Side-chain substitutions in a minibinder against YhjQ

The binder covered a surface of helices and loops on YhjQ, a cellulose synthase operon protein from Pseudomonadota, where arginines lie among nonpolar and polar side chains. The 86-residue minibinder met this surface mainly with its strands. All complexes were modeled, and the binding outcomes are predictions drawn from them, not measurements.

Target sequence: MRVIAVVSPLGGAGRTTLTAHLATLLARQGQRSLAVELCAQNLLGRHLGMREASATGWARAAANGQWWADGGFDNSDGVRVLPFGESSLETLHTLHQMLQVQPRWLQDQIELLDIASDCVVLLDTPLWPSPWAQAALHCADTVLVALEASARACSALNGVQTLLRSTAAAPSEQGVLVTRFDPRRVSHREALQTLREQWGDRLIPYTLHEDENIARALARAMCVGHLAPQAQSAHDLQGVCNWLMGQHAAPPSMLIPGVTQP

Starting binder: MLTIKLELFKNKPYKLEKISSEGNYDFYKVVVPESDVVDVKNPGYFFEVDLEDDDGNEDEYFIYIFDLERKDGKVIFRLSAIKLEK

Structure prediction before any mutation:
Amino acid sequence: MRVIAVVSPLGGAGRTTLTAHLATLLARQGQRSLAVELCAQNLLGRHLGMREASATGWARAAANGQWWADGGFDNSDGVRVLPFGESSLETLHTLHQMLQVQPRWLQDQIELLDIASDCVVLLDTPLWPSPWAQAALHCADTVLVALEASARACSALNGVQTLLRSTAAAPSEQGVLVTRFDPRRVSHREALQTLREQWGDRLIPYTLHEDENIARALARAMCVGHLAPQAQSAHDLQGVCNWLMGQHAAPPSMLIPGVTQP
Amino acid sequence: MLTIKLELFKNKPYKLEKISSEGNYDFYKVVVPESDVVDVKNPGYFFEVDLEDDDGNEDEYFIYIFDLERKDGKVIFRLSAIKLEK
Repeated sequence: MRVIAVVSPLGGAGRTTLTAHLATLLARQGQRSLAVELCAQNLLGRHLGMREASATGWARAAANGQWWADGGFDNSDGVRVLPFGESSLETLHTLHQMLQVQPRWLQDQIELLDIASDCVVLLDTPLWPSPWAQAALHCADTVLVALEASARACSALNGVQTLLRSTAAAPSEQGVLVTRFDPRRVSHREALQTLREQWGDRLIPYTLHEDENIARALARAMCVGHLAPQAQSAHDLQGVCNWLMGQHAAPPSMLIPGVTQP
Repeated sequence: MLTIKLELFKNKPYKLEKISSEGNYDFYKVVVPESDVVDVKNPGYFFEVDLEDDDGNEDEYFIYIFDLERKDGKVIFRLSAIKLEK
């Protein structure tokens, strides 16, 4: 079993989209995958075939001291999905108190899952820092940090370094992914170039381009690979999936002529 | 047909074979003998580069190599291209 945490210190980076698409790509390649939603917004299932927000999930059961993993479903791609589920403010408060008393609760519950030893568990996390994002970082074998192609992402270097010090994941299992990249915008190209310089070999060599097809696929409760398999974002996500499957490489050389320099 | 010349290809010109279009992106394949490729292991290279058409016109493009495959002594690169405005 391998745990992948999808995290970010900056909002709008596309963590839920990323989690859903990677889980789908892994499953379509024959890899057992479980997507766990730690975000109270309860939106993960909508990328994965759910027409409406799930009334059931893990959060209510956990807050009631019950086994948490029975509230999930399997989608048509073979992704097992454990939604947050519809939750009251009282349930959210109870979960927060529970995590303060049992800071290893998430790790312990994941270890108790009766799933195949080769299953990949993806954690869709709330914005870091937060109790659930921190809990995910503690149990993760692989950490994927999502950052928009923006000046804010470039200014977040120290914050992301602090985030990464919170995980026991090996440095080779820590990746920074640039998202929402529009190459027609000078500010995006400059940000990508700066982020490549800042992160070196931890920057995932693929970039998730801005792509309206992702939003169009979400409107149909599916991932972009179903709606627009030839889209740039479909290629990008396949590249990120390849990185997760163990194709770790040095970032592209900054010295090749015609390449945008930092 | 567009021609690309990159240091990645040891500054030799190669023709881009069009695969498809989607949105604002055109997708191309280029096949390069392995002897003409600098030491690369993974895709993810990007370039701001002028591409030349068959009439000698040049336009600036953002080129993104998202896949490479080594086969029969050659490297097959797949890339996306989008024209840049200045």

Each step applied substitutions to the baseline, the best design up to that point. Residues cited with numbers up to 86 are the binder's, and all higher numbers are the target's.

Step 1. The change was E7->D + E22->N + F47->Y, and the predicted hold on the target was looser. E22 had hydrogen-bonded to target N213 and rested against A231, whereas the shorter asparagine only grazed Q230. Positions 7 and 47 were marginal to the interface before and after, so the lost hydrogen bond was the likeliest cause.

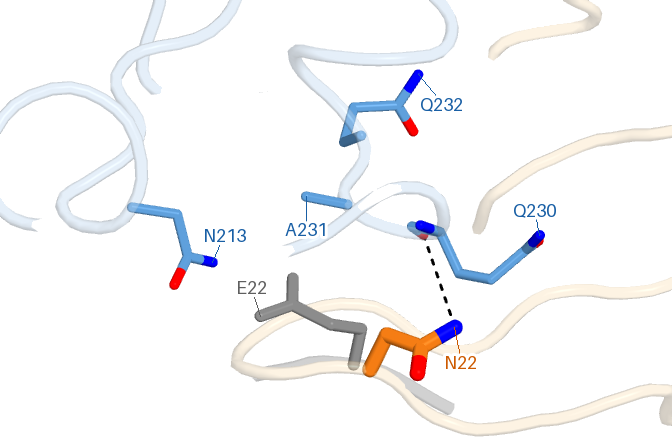
E22->N near target N213, Q230 and A231, with the old side chain gray, the new one orange and target residues blue. Only one of the repeated predictions is pictured each time, with dashes for its possible hydrogen bonds; the text follows the consensus of the predictions, so the two can differ.

Step 2. In brief, the prediction for E7->D + Y64->H + S80->L was far worse. The variant could not be placed reliably on the target. Y64 had hydrogen-bonded to the backbone of target T207 and leaned on H209, while S80 had bonded to Q232. Removing both hydroxyls plausibly undermined this polar patch.

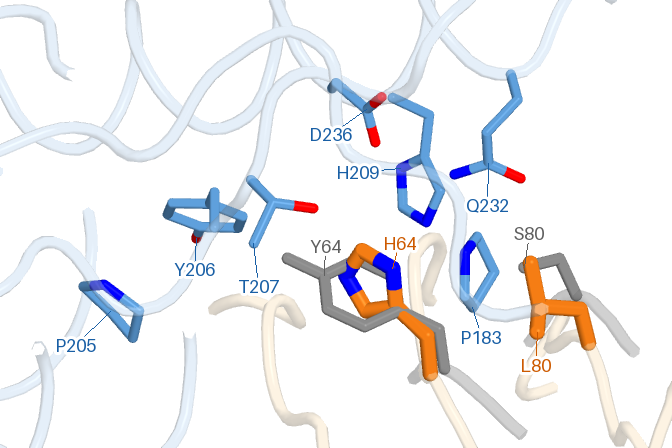
Y64->H + S80->L with target T207, H209 and Q232.

Step 3. E22->L + F62->H appeared to hurt predicted binding severely, and no dependable binding arrangement emerged. Leucine cannot reproduce the hydrogen bond from E22 to target N213, and histidine is more polar than the phenyl ring that had lain against F181, P183 and R189. Either loss could have been responsible.

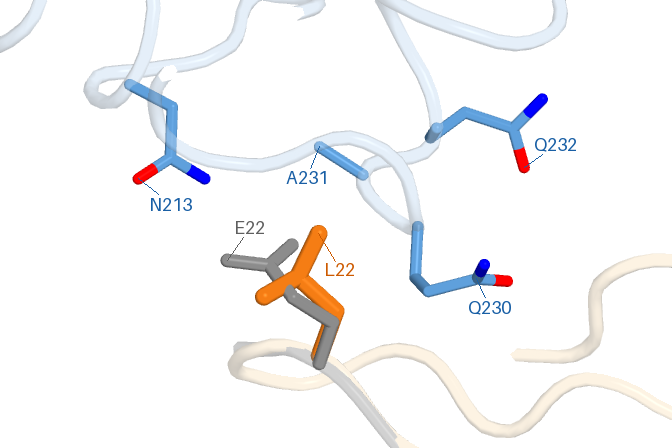
E22->L near target N213 and A231, with the variant laid onto the earlier design's pose.

Step 4. The F47->M + F62->L variant was compared with the baseline, and its predicted binding was judged far worse. Its position on the target was unresolved. F47 had only skimmed target P257 to V259, so suspicion fell mainly on position 62, where leucine offers less surface than an aromatic ring to F181 and P183.

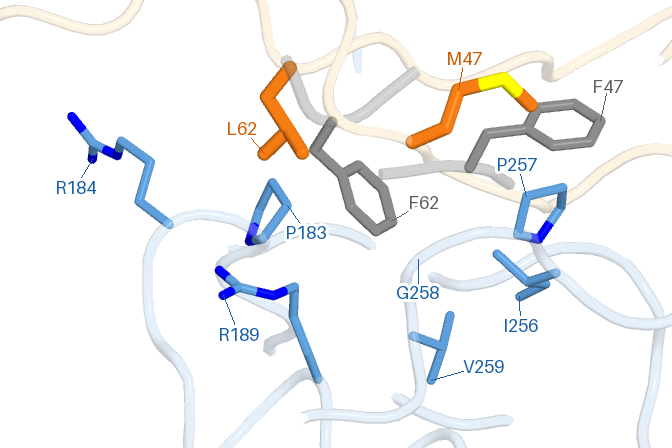
F62->L + F47->M with target P183, R189, P257 and V259.

Step 5. Introduced into the baseline, E22->K + N42->D greatly loosened predicted binding. No trustworthy complex was obtained. Lysine reversed the charge of the residue bonded to target N213, and aspartate added a charge where N42 had touched A249. Their effects could not be separated.

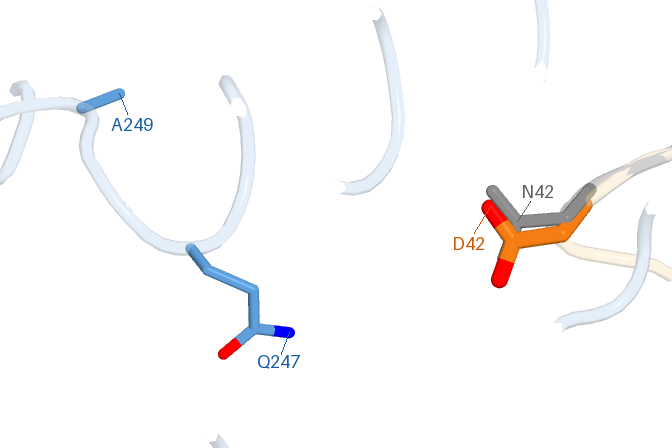
N42->D beside target Q247 and A249.

Step 6. With the change E7->N + E22->N + F27->S, the modeled hold was looser. F27 had covered target Q232 and H235, whereas serine offered only a hydrogen bond to Q232, and the bond from S80 to that residue disappeared. N22 made no lasting contact, and N7 just brushed P257. New contacts around target R196 and P205 apparently did not compensate.

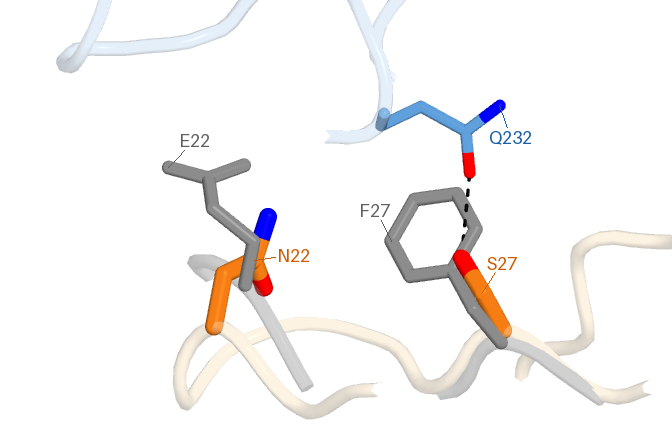
E22->N + F27->S near target Q232, with the old binder laid onto the new pose.

Step 7. In a word, the prediction for N42->H + F46->D was better. F46, on the third strand, had lain against target L192 and R196, and aspartate instead formed a salt bridge with R196. Loop residue 42 exchanged A249 for P205, H248 and M254. Charge pairing and broader loop contact may both have helped, and the pair entered the baseline.

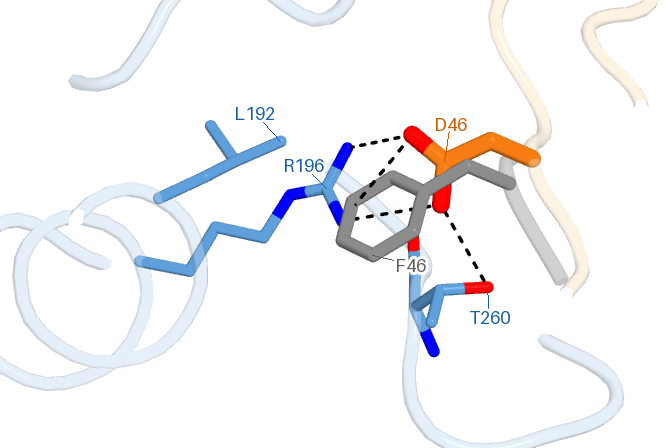
F46->D with target L192, R196 and T260.

Step 8. P43->W + D46->Q + S80->H seemed to hurt computed binding. Neutral Q46 traded the R196 salt bridge for hydrogen bonds to target T207 and the P205 backbone. W43 lost proline's contact with Y206, and H80 bonded to H209 rather than Q232. The binder shifted, perhaps to accommodate the bulkier side chains, and F27 came away from H235.

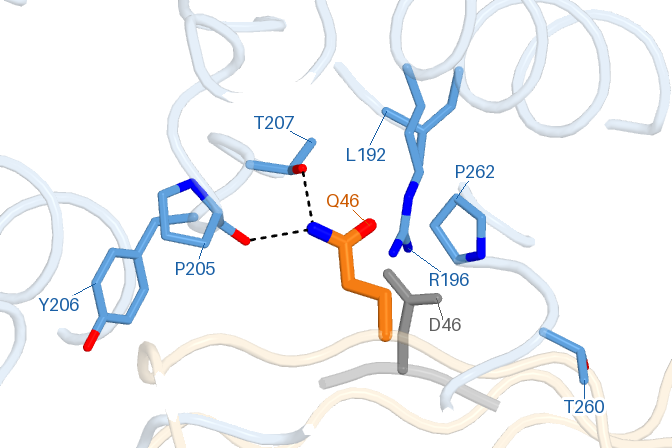
D46->Q with target R196, P205 and T207.

Step 9. Set against the baseline, the Y45->H + D46->S + S80->P variant was predicted to bind far worse. S46 reduced the R196 salt bridge to a hydrogen bond, and H45 left target I256. P80 lost the bond to Q232 and, lacking a backbone NH, may have disturbed its strand. The binder moved, separating E22 from N213 and F27 from Q232 and H235.

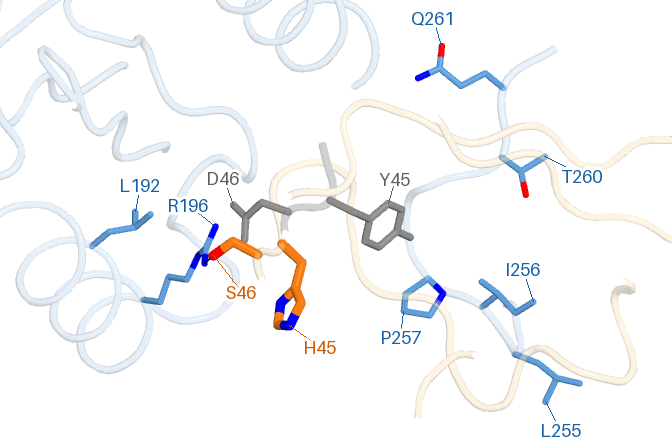
D46->S + Y45->H with target L192, R196 and I256.

Step 10. Built into the baseline, F47->L + F62->W + I82->V roughly preserved predicted binding. W62 kept target F181, P183 and R189 and added L192, V82 retained P183 and R184, and L47 met V259. Hydrogen bonds appeared elsewhere, but the salt bridge from E48 to R189 was lost. Gains and losses may have canceled, and the variant was not carried forward.

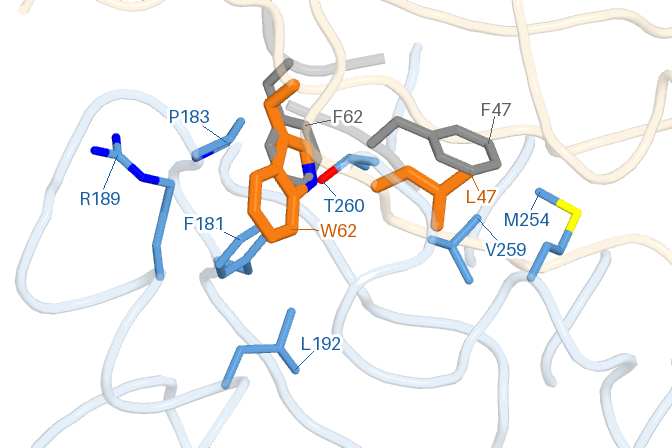
F62->W + F47->L with target F181, P183, R189, L192 and V259.

Step 11. The change was E22->M + P43->N + Y45->A, and the expected hold was looser. Methionine lay against target Q230 and A231 but did not replace the hydrogen bond to N213. In the repositioned binder, N43 contacted R196 instead of Y206, and the small A45 gave up I256. Any of these losses could have contributed.

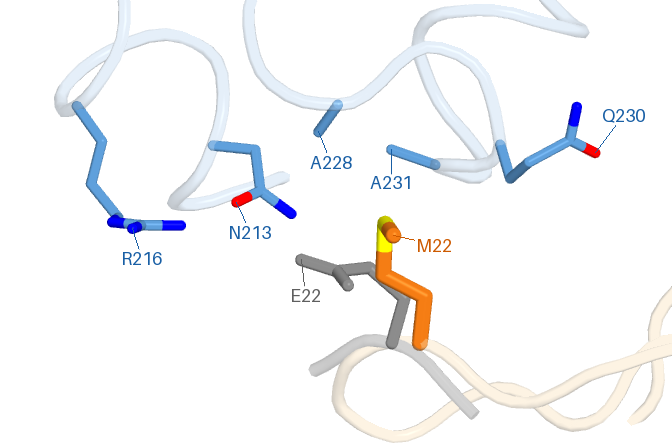
E22->M with target N213, Q230 and A231.

Step 12. Put briefly, predicted binding for Y25->D + H42->Y was far worse. The ring of Y25 had spanned target P183, H209 and Q232. Aspartate exchanged these for a salt bridge with R184, and the binder shifted. Because Y42 kept P205 and H248, though not M254, the missing ring at 25 was the more probable cause.

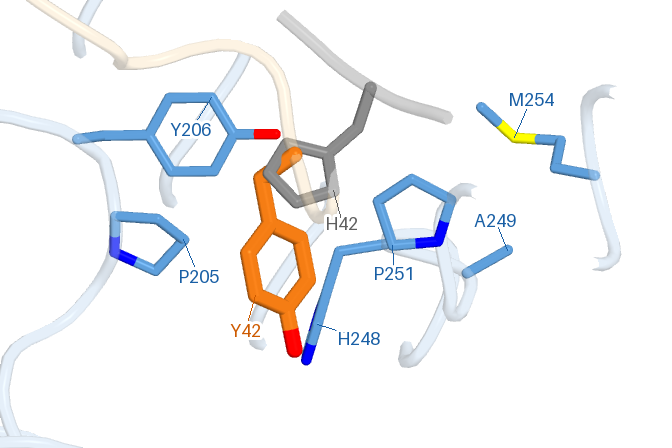
H42->Y with target P205, H248 and M254.

Step 13. I19->L + I63->V + L68->I appeared to help predicted binding. None of these strand positions touched the target consistently before or after, although F47 gained contact with target I256. A subtle adjustment of the binder's own packing was possible, but the contacts did not establish a cause. All three substitutions joined the baseline.

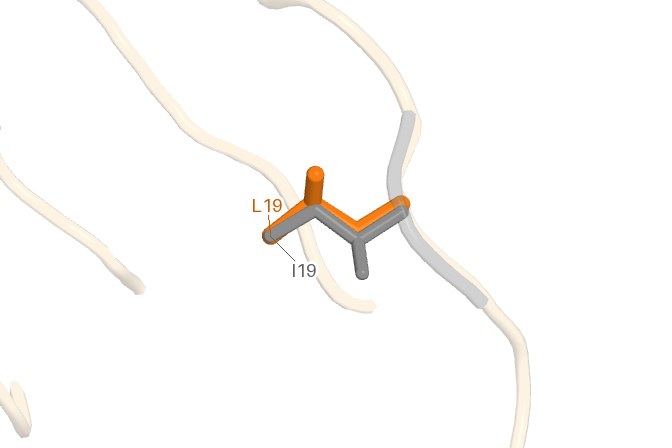
I19->L, with no target residue close enough to be drawn.

Step 14. The E22->Q + V38->K + G44->Y variant was assessed against the baseline, and its modeled binding was judged far worse. Glutamine kept target A231 but not the bond to N213, and K38 lost valine's contact with M254. Y44 placed a large ring against R196, L203 and P205, which may have driven the accompanying shift that took P43 off Y206.

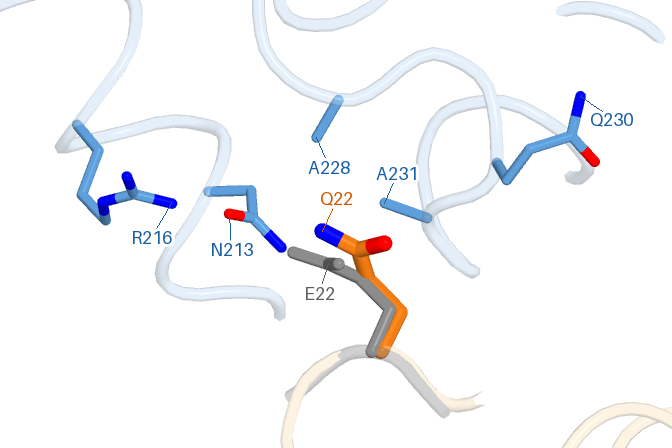
E22->Q with target N213, R216 and A231.

Step 15. Added to the baseline, K41->I + D46->N + Y64->F loosened predicted binding. I41 gained target I256 as F47 lost it, and F64 lay against Y206 and H209 in a shifted complex. N46, similar to aspartate in size but uncharged, made only a hydrogen bond to R196. This suggested that the charge mattered, although loss of the Y64 hydroxyl could not be excluded.

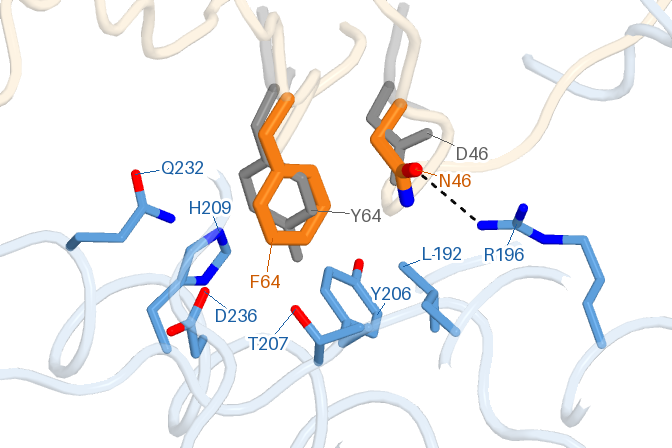
Y64->F + D46->N with target R196, Y206, T207 and H209.

Step 16. With the change E48->L + E60->Y + F62->W, the predicted hold was tighter. L48 stayed against target R189 without the salt bridge, W62 covered F181 and P183 but left R189, and position 60 remained out of steady contact. F27 gained A231, and L84 moved from R189 to R184. Better nonpolar fit was plausible, but W62 had also featured in the neutral step 10, so no single substitution could be credited. All three were retained.

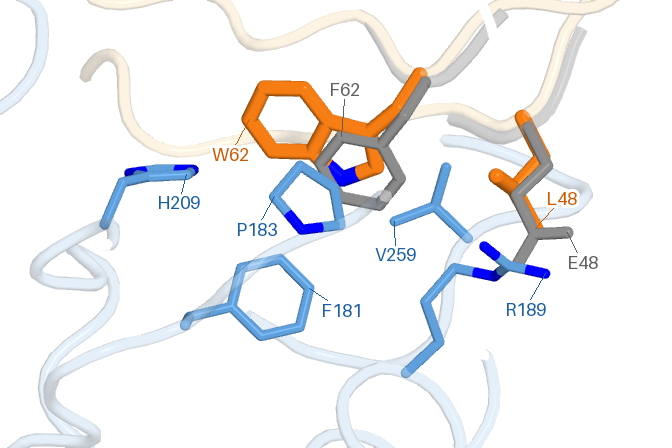
F62->W + E48->L with target F181, P183 and R189.

The best design came from step 16 and was predicted to bind far better than the start, with a confidently modeled interface. It carried I19->L + N42->H + F46->D + E48->L + E60->Y + F62->W + I63->V + L68->I.

Final binder: MLTIKLELFKNKPYKLEKLSSEGNYDFYKVVVPESDVVDVKHPGYDFLVDLEDDDGNEDYYWVYIFDIERKDGKVIFRLSAIKLEK

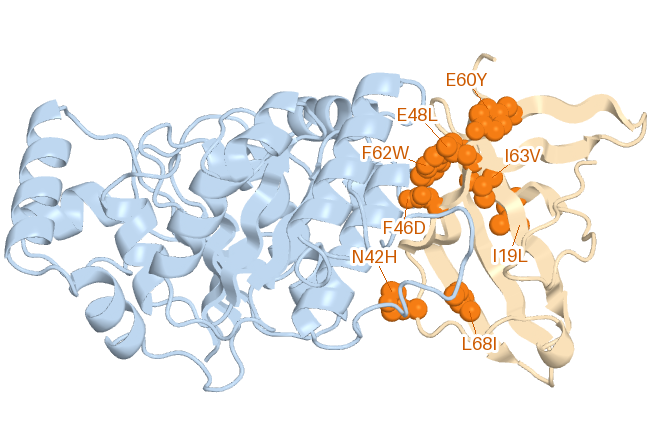
The final complex, with the target pale blue, the binder pale orange and side chains that differ from the start as orange spheres.

Because substitutions always came in groups, preferences at single positions remain inferences. The predictions favored acidic side chains at two binder positions: glutamate at 22 for target N213, and aspartate at 46 for R196. They also favored an aromatic face, with tryptophan or phenylalanine at 62 on F181 and P183, Y25 across P183, H209 and Q232, F27 on Q232 and H235, and Y64 at T207 and H209. A small hydroxyl side chain at 80 suited Q232, while H42 and P43 suited P205 and Y206. Leucine sufficed at 48, where the salt bridge to R189 appeared dispensable.

The predictions disfavored variants that replaced E22, neutralized D46, put leucine or histidine at 62, or placed bulky residues at 43, 44 or 80 or proline at 80. They also went against trading the rings at 25 and 27 for small polar side chains, even when a new salt bridge or hydrogen bond resulted.